Researcher: The target is 5-formyltetrahydrofolate cyclo-ligase from Jeotgalibacillus, and the site spans helices, strands and loops with several aromatic side chains. The binder is a nanobody, numbered sequentially rather than by an antibody scheme.

Target: MNKKQLRRDKQQQLLSISEESYNKRSCRIHESLFSLKQWQDSSTIGITVSRFPEVDTRRIIERCWEEKKKVAVPRCIPKSRQMIFYELTSFGQLEETFFGLLEPTTTLTPVLSQDIDFLVVPGLLYERNGYRLGFGGGYYDRFLEKYEGKTVSLCFEEQLTDHLPIEHYDLPVKTLIGEGWVKEIV

Starting binder: QVQLQESGGGLVQPGGSLRLSCAASGFTFRSYDMSWVRQAPGEGREWVSSITAGKGETYYADSVKGRFTIARDNVKNTLYLLMDSLKSDDTAVYYCARVLILGFNITVSWGQGTQVTVSS

The two are predicted to dock like this:
């Protein structure tokens, strides 16, 4: 099984989701997320600002601010494939980079990985034991090597698979949240 | 197969205006972020403006803010760039680009480009 082909095929499938379906299905995932005690008890959320067809995270970020949770958003360092998280208090603190990629400005307050108690980990495909196929680049795989807090991935039903090539150094997330369900990985 | 065909370029005097169009086919246009990128002679490609899928949020490079407007028509599968107050520094080939951003990964499909020349 070729990871590059899996990514390409799944990206095309997800891009076919209609705008109405995307919004409705994201909302169902949000409801499941907000009902978790782990979410309710968390103070600092590590999360990306999503783009279609990723599960919508913008409403999750807004909910964090309504609940007085800190939001930490990553900026990548491509040369080392590392991420630095910065505290975000409004979407206006995102700067436009090439192709309109939005990243937190480096003048914002950095958030150390040990201070993030709830991390939303993105991915393209997930299997039942919490392993994921990322978008490429390995940023979260590298971050997860030293991260010890709660990890949650949000997935549409199309992102579940029974077969995923897993390397010996791949790290699973601890919880998967789908459309109307939650699975804790034991 | 992805096809992006730009048009609307040409010769214009400083202070003038142009509207570029990009006809898109071979993919679900409304599902992709779209961008304009330009390349002046002897230089690398410079991002100009982007418009997102879905809500159609717009972003601009500092060099064009307030002068250029990006727009999309998801019924006609067409991307536009309305350029006002043109300067000689805007002289370049303008490319339409289909963009997919997933996490930090950026995948781009390019058009053939249309020439814009700003000269007195």
């Amino acid at each position: 099984m070729n990871k590059k082909q899996l990514r390409r095929d799944k990206q095309q499938q997800l891009l076919s989701i209609s705008e109405e379906s995307y919004n409705k299905r994201s909302c169902r995932i949000h409801e499941s997320l907000f009902s978790l005690k782990q979410w309710q008890d968390s103070s600092t959320i590590g999360i990306t600002v999503s783009r279609f067809p990723e599960v919508d995270t913008r409403r999750i970020i807004e909910r964090c601010w309504e609940e007085k949770k800190k939001v930490a958003v990553p900026r990548c360092i491509p040369k080392s494939r590392q991420m630095i998280f910065y505290e975000l208090t409004s979407f206006g603190q995102l700067e436009e980079t090439f192709f309109g990629l939005l990243e937190p400005t480096t003048t914002l307050t950095p958030v150390l990985s040990q201070d993030i108690d709830f991390l939303v980990v993105p991915g393209l495909l997930y299997e039942r034991n919490g392993y994921r196929l990322g978008f490429g680049g390995g940023y979260y795989d590298r971050f997860l090597e030293k991260y010890e807090g709660k990890t949650v991935s949000l997935c549409f039903e199309e992102q579940l698979t029974d077969h995923l090539p897993i390397e010996h150094y791949d790290l699973p997330v601890k919880t998967l949240i789908g459309e109307g369900w939650v699975k804790e990985i034991v | 197969q992805v096809q992006l065909q730009e048009s609307g370029g040409g010769l214009v005097q400083p202070g003038g205006s142009l509207r570029l169009s990009c006809a898109a086919s071979g993919f679900t246009f409304r599902s992709y972020d779209m961008s304009w990128v330009r390349q002046a002679p002897g230089e690398g490609r410079e991002w100009v403006s982007s418009i997102t899928a879905g809500k159609g949020e717009t972003y601009y490079a500092d060099s064009v803010k307030g002068r250029f407007t990006i727009a999309r028509d998801n019924v006609k599968n067409t991307l536009y760039l309305l350029m006002d107050s043109l300067k000689s520094d805007d002289t370049a080939v303008y490319y339409c680009a289909r963009v997919l951003i997933l996490g930090f990964n950026i995948t781009v499909s390019w058009g053939q480009g249309t020439q814009v020349t700003v000269s007195s």

Modeller: Every structure and effect here is predicted, and none rests on measured binding. Each step is compared with the reference, the best design so far.

Researcher: Binder S31 in CDR1 and N105 in CDR3 hydrogen-bond to the backbones of target L15 and F135, respectively. Would S31→L + N105→L make the binder better?

Modeller: Probably not; it looks worse, with no reliable pose. Leucine side chains cannot make those hydrogen bonds, but this step cannot separate the two mutations.

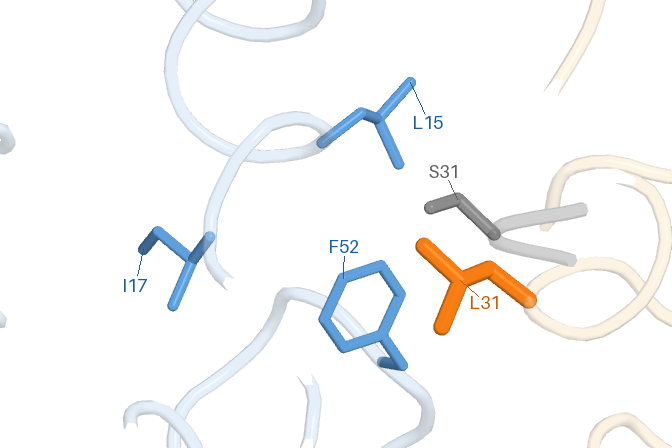
S31→L near target L15, I17 and F52, with the old side chain gray, the new orange and the target blue. These views use one predicted model apiece and draw its polar contacts as dashes; the text follows the consensus of the predictions, so the two can differ.

Researcher: Binder T52 in CDR2 grazes target R51, while binder L102 in CDR3 lies against target Q11, P53 and F135. Would ordering T52→Y + L102→E give me a better binder?

Modeller: Yes, a better one is predicted, and it becomes the reference. Tyrosine rests on target R51 and hydrogen-bonds to the F99 and G100 backbone, while glutamate keeps target F135. Tyrosine's reach may help, though either mutation could be responsible.

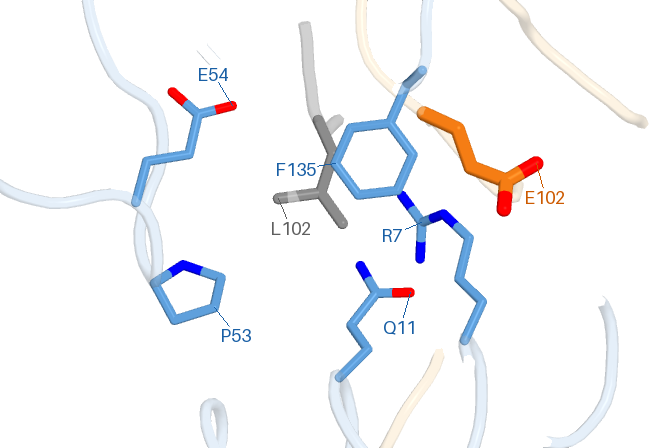
L102→E among target R7, Q11, P53, E54 and F135.

Researcher: Binder G54 in CDR2 only brushes target L15 and F52. Does G54→F push affinity up or down?

Modeller: Up, by prediction, so it carries forward. The ring meets target E19, Y22 and F52, probably covering surface that glycine leaves exposed.

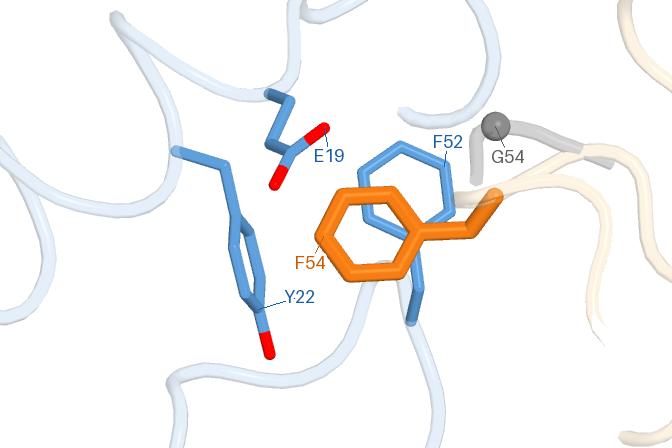
G54→F by target E19, Y22 and F52, with the designs overlaid.

Researcher: Binder Y32 in CDR1 hydrogen-bonds to target Q12 and touches L15; binder I106 in CDR3 contacts target F99 and L101. Verdict on Y32→N + I106→V?

Modeller: Strongly detrimental, as modelled. Asparagine has no stable contact, and valine keeps only target F99. Both side chains shrink, so lost packing at either could explain it.

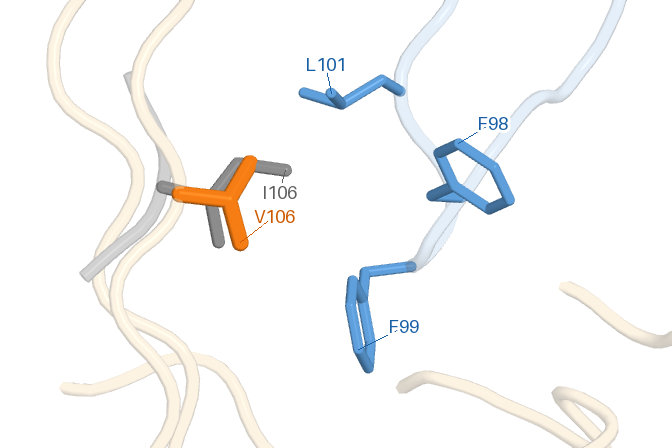
I106→V beside target F98, F99 and L101.

Researcher: Binder V108 in CDR3 sits against target F99. Would V108→Y bind better or worse than the reference?

Modeller: Far worse is the prediction, and no convincing pose emerges. The space beside target F99 may be too tight for tyrosine.

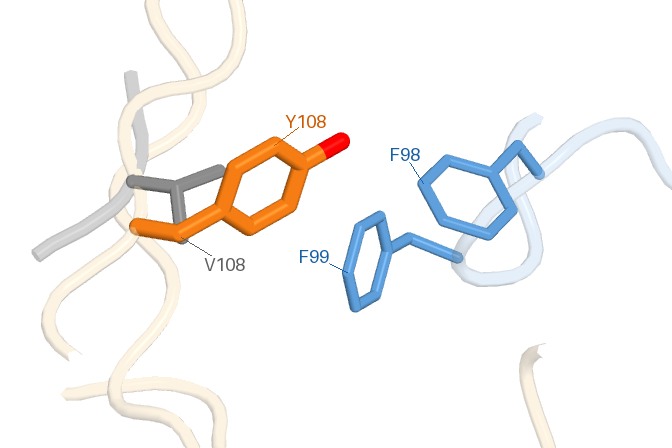
V108→Y near target F98 and F99.

Researcher: Binder F54 covers target E19, Y22 and F52. Would F54→T improve the binder?

Modeller: Probably not; it looks far worse and cannot be placed with confidence. Small, polar threonine presumably covers those aromatic rings poorly.

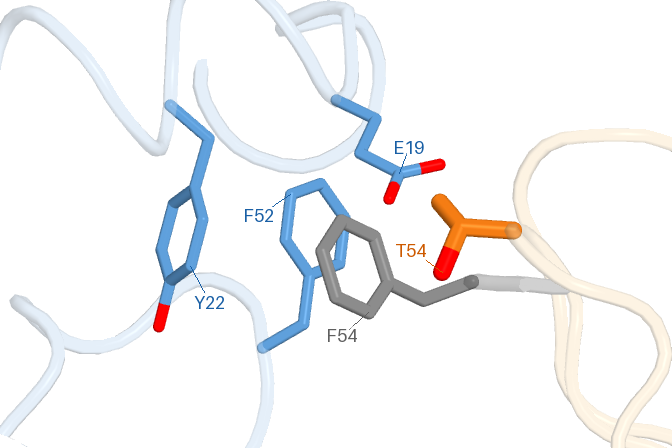
F54→T laid onto the earlier pose, by target E19, Y22 and F52.

Researcher: Binder L100 in CDR3 touches target Q11. Would ordering L100→F get me a better binder?

Modeller: No, a worse one is expected. The ring reaches target Q11 and L15, but binder Y52 loses its backbone bond to target F99, and binder I106 leaves target L101. The added bulk may shift the binder's seating.

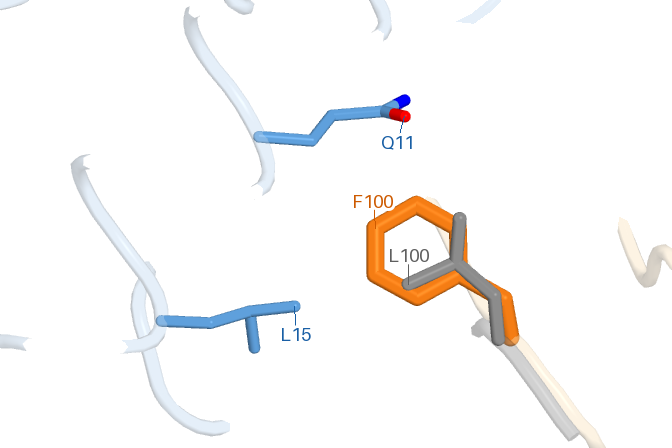
L100→F beside target Q11 and L15.

Researcher: Binder V99 in CDR3 contacts target F99. Which way does V99→W move affinity?

Modeller: Sharply down in the prediction, with no dependable pose. As at binder position 108, a large ring probably crowds target F99.

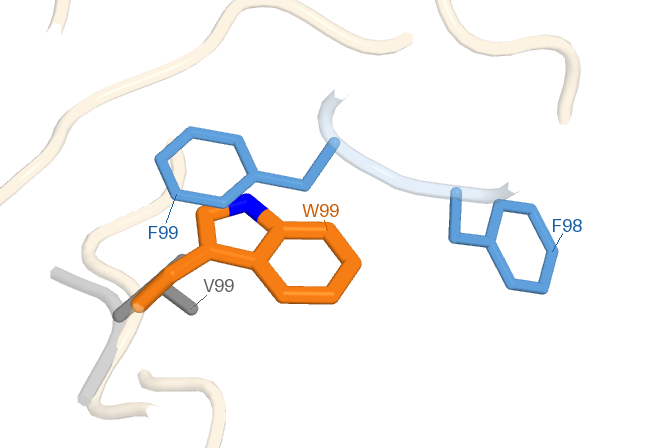
V99→W near target F98 and F99.

Researcher: Binder E102 now hydrogen-bonds to target Q11 and leans on F135. Verdict on E102→A?

Modeller: Neutral, as computed, so glutamate stays. Alanine still touches target F135, suggesting that the charge and hydrogen bond add little. A polar contact often just repays the cost of shedding water.

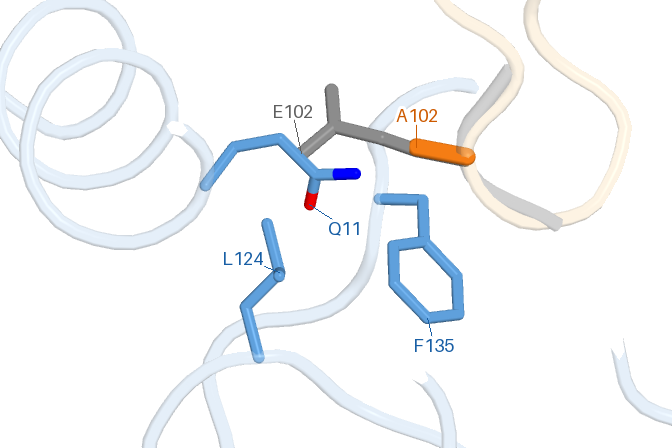
E102→A with target Q11, L124 and F135.

Researcher: Back to binder F54, against target E19, Y22 and F52. Would F54→L bind better or worse than the reference?

Modeller: Neither; predicted binding is about the same, and phenylalanine stays. Leucine reaches the same residues, so hydrophobic bulk seems to matter more than aromaticity.

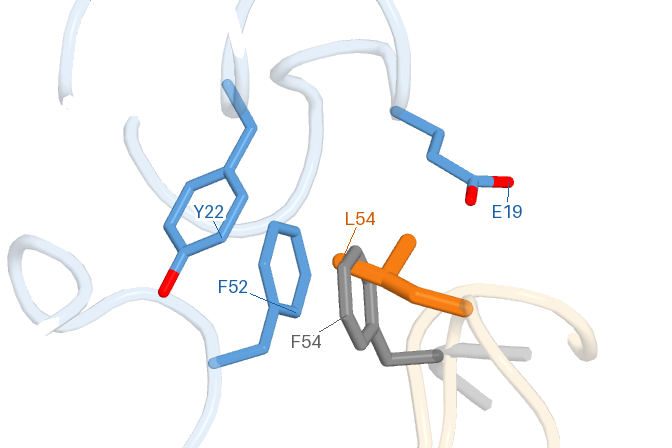
F54→L against target E19, Y22 and F52.

Researcher: Binder K55 in CDR2 lies against target E19. Would K55→D make the binder better?

Modeller: Probably not; it looks far worse, without a trustworthy pose. Placing a negative charge beside target E19 plausibly causes repulsion.

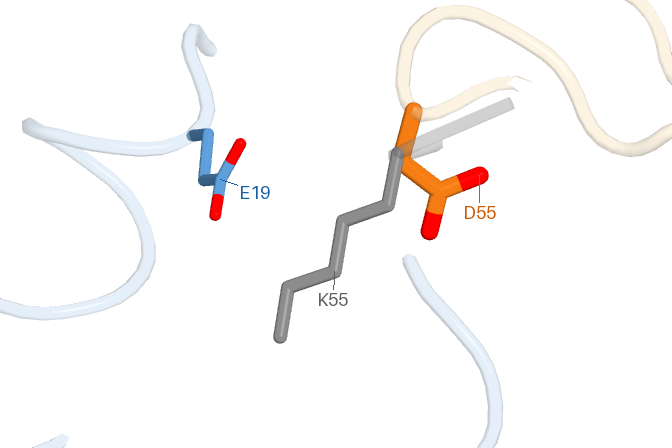
K55→D laid onto the earlier pose, near target E19.

Researcher: In the reference, binder S31 only skims target L15. Would ordering S31→F give me something better?

Modeller: No, an equivalent binder is predicted, and serine stays. The ring contacts target L15 and S16, while binder I106 loses target L101, so gain and loss may cancel.

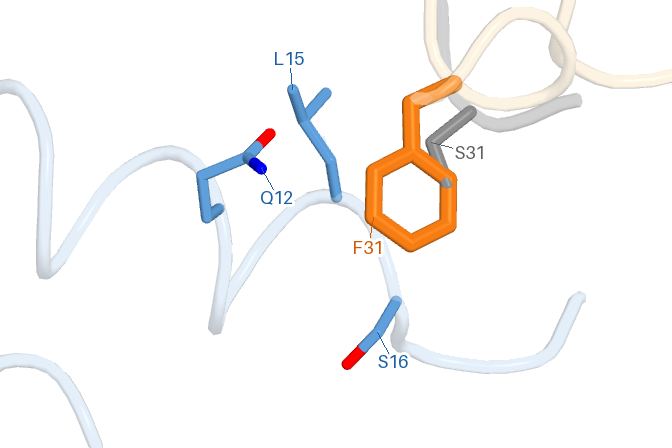
S31→F beside target Q12, L15 and S16.

Researcher: Take binder K55 again, next to target E19. I'd welcome your opinion on whether K55→T raises or lowers affinity.

Modeller: It lowers predicted affinity. Threonine makes no lasting contact, and although binder E57 gains a salt bridge to target R58, some contacts with target F98 and F99 disappear. Both replacements suggest that lysine's length and positive charge suit this spot.

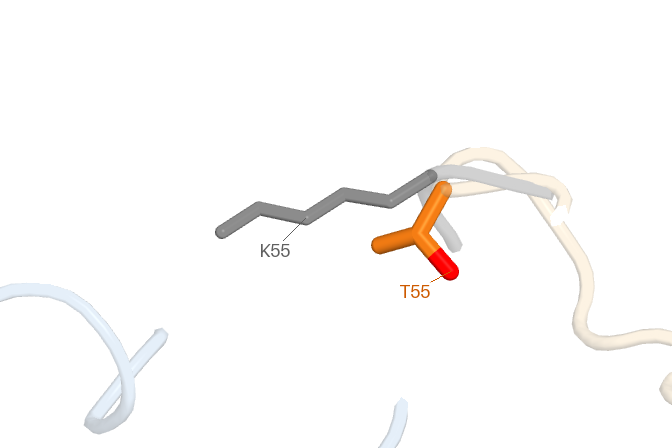
K55→T with the designs overlaid and no target residue close enough to draw.

Researcher: Binder S31 still has just that faint contact with target L15. Verdict on S31→G?

Modeller: Detrimental, in the model. Glycine hardly reaches target L15 and F52, and binder K55 parts from target E19. A more flexible CDR1 might unsettle its neighbours.

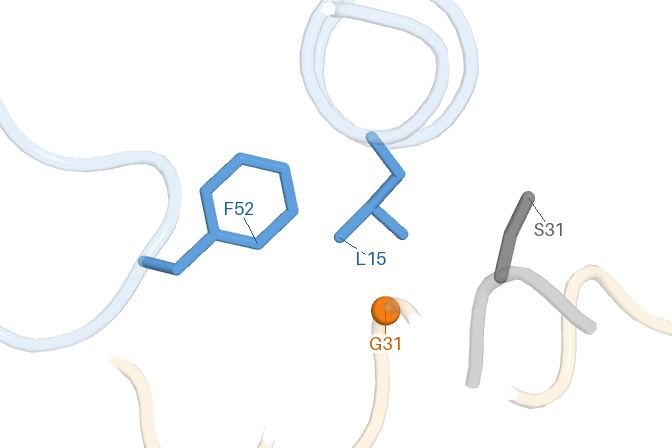
S31→G near target L15 and F52.

Researcher: Binder N105 hydrogen-bonds to the backbone of target F135 and G136. Would N105→F bind better or worse than the reference?

Modeller: Worse, by prediction. The ring touches target F135 but forfeits the hydrogen bonds. This loop backbone appears to need a polar partner.

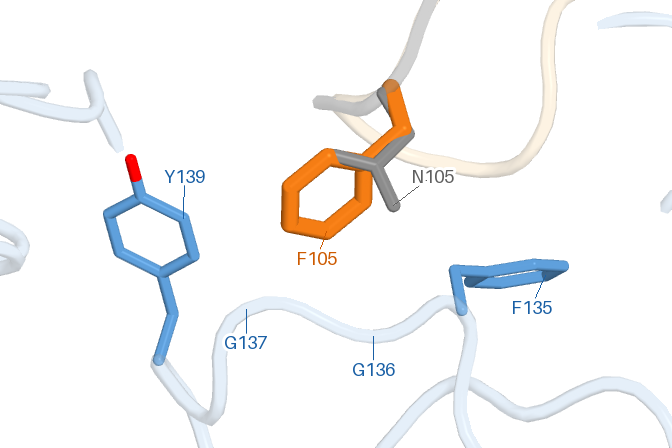
N105→F among target F135, G136, G137 and Y139.

Researcher: Would S31→L alone, where serine grazes target L15, make the binder better?

Modeller: Probably, yes; it looks far better and becomes the reference. Leucine nestles against target L15, and binder K55 gains a salt bridge to target E19. Leucine may supply packing that serine and glycine lack, while fitting more easily than phenylalanine. That casts suspicion on N105→L in the first step, although the surrounding design differs.

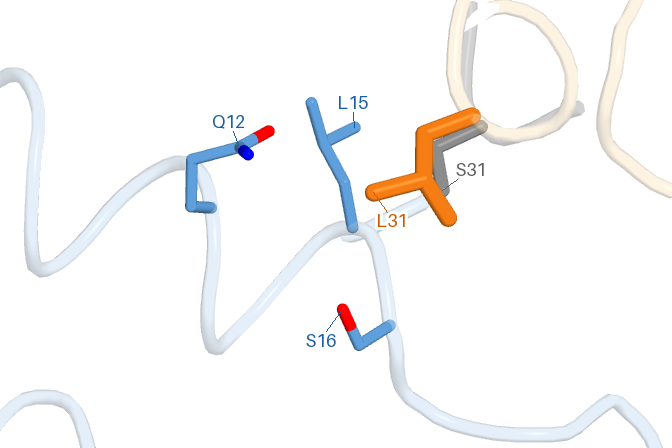
S31→L beside target Q12, L15 and S16.

Researcher: Binder Y52 rests on target R51 and hydrogen-bonds to it and to the F99 and G100 backbone. Would ordering the reversal, Y52→T, give me a better binder?

Modeller: No, a worse one is expected. Threonine scarcely reaches target R51, the hydrogen bonds vanish, and binder K55 loses its salt bridge. This isolates the tyrosine, whose value probably lies in bridging two parts of the target.

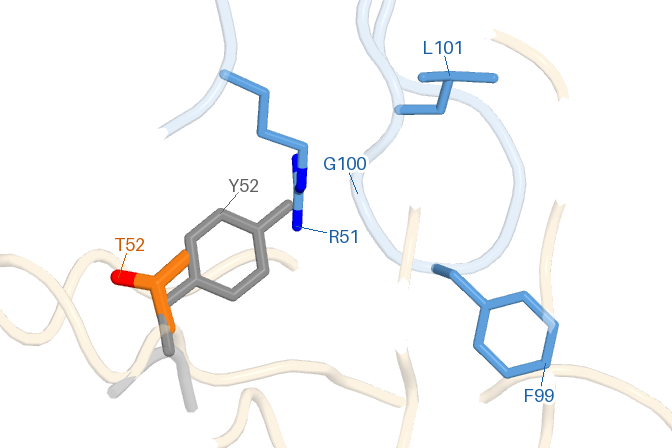
Y52→T with target R51, F99, G100 and L101.

Researcher: Which design is best overall?

Modeller: The one carrying S31→L + T52→Y + G54→F + L102→E. It is predicted to be far better than the start, with moderate confidence in its interface.

Final binder: QVQLQESGGGLVQPGGSLRLSCAASGFTFRLYDMSWVRQAPGEGREWVSSIYAFKGETYYADSVKGRFTIARDNVKNTLYLLMDSLKSDDTAVYYCARVLIEGFNITVSWGQGTQVTVSS

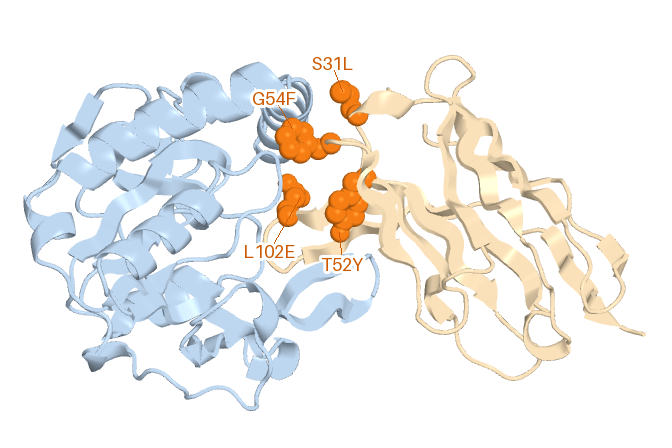
The final complex, with the target pale blue, the binder pale orange and the mutated side chains as orange spheres.

Researcher: What does this target want from a binder?

Modeller: The predictions favor hydrophobic side chains of the right size: leucine at binder position 31 against target L15, and phenylalanine or leucine at binder 54 against target Y22 and F52. Target F99 is surrounded by binder V99, I106, V108 and framework V37 and W47.

They also favor particular polar partners: binder Y52 for target R51 and the F99 and G100 backbone, binder K55 for target E19, and binder N105 for the backbone of target F135 and G136. Binder 102 accepts glutamate or alanine. Binder D33 pairs with target R51, and binder F104 lies against target P74, C76, M83 and Y139, though no mutation tests either.

On the binder, the predictions argue against large rings at 99, 100, 105 and 108, small residues at 54, threonine at 52, aspartate or threonine at 55, glycine at 31, and shrinking 32 and 106 together.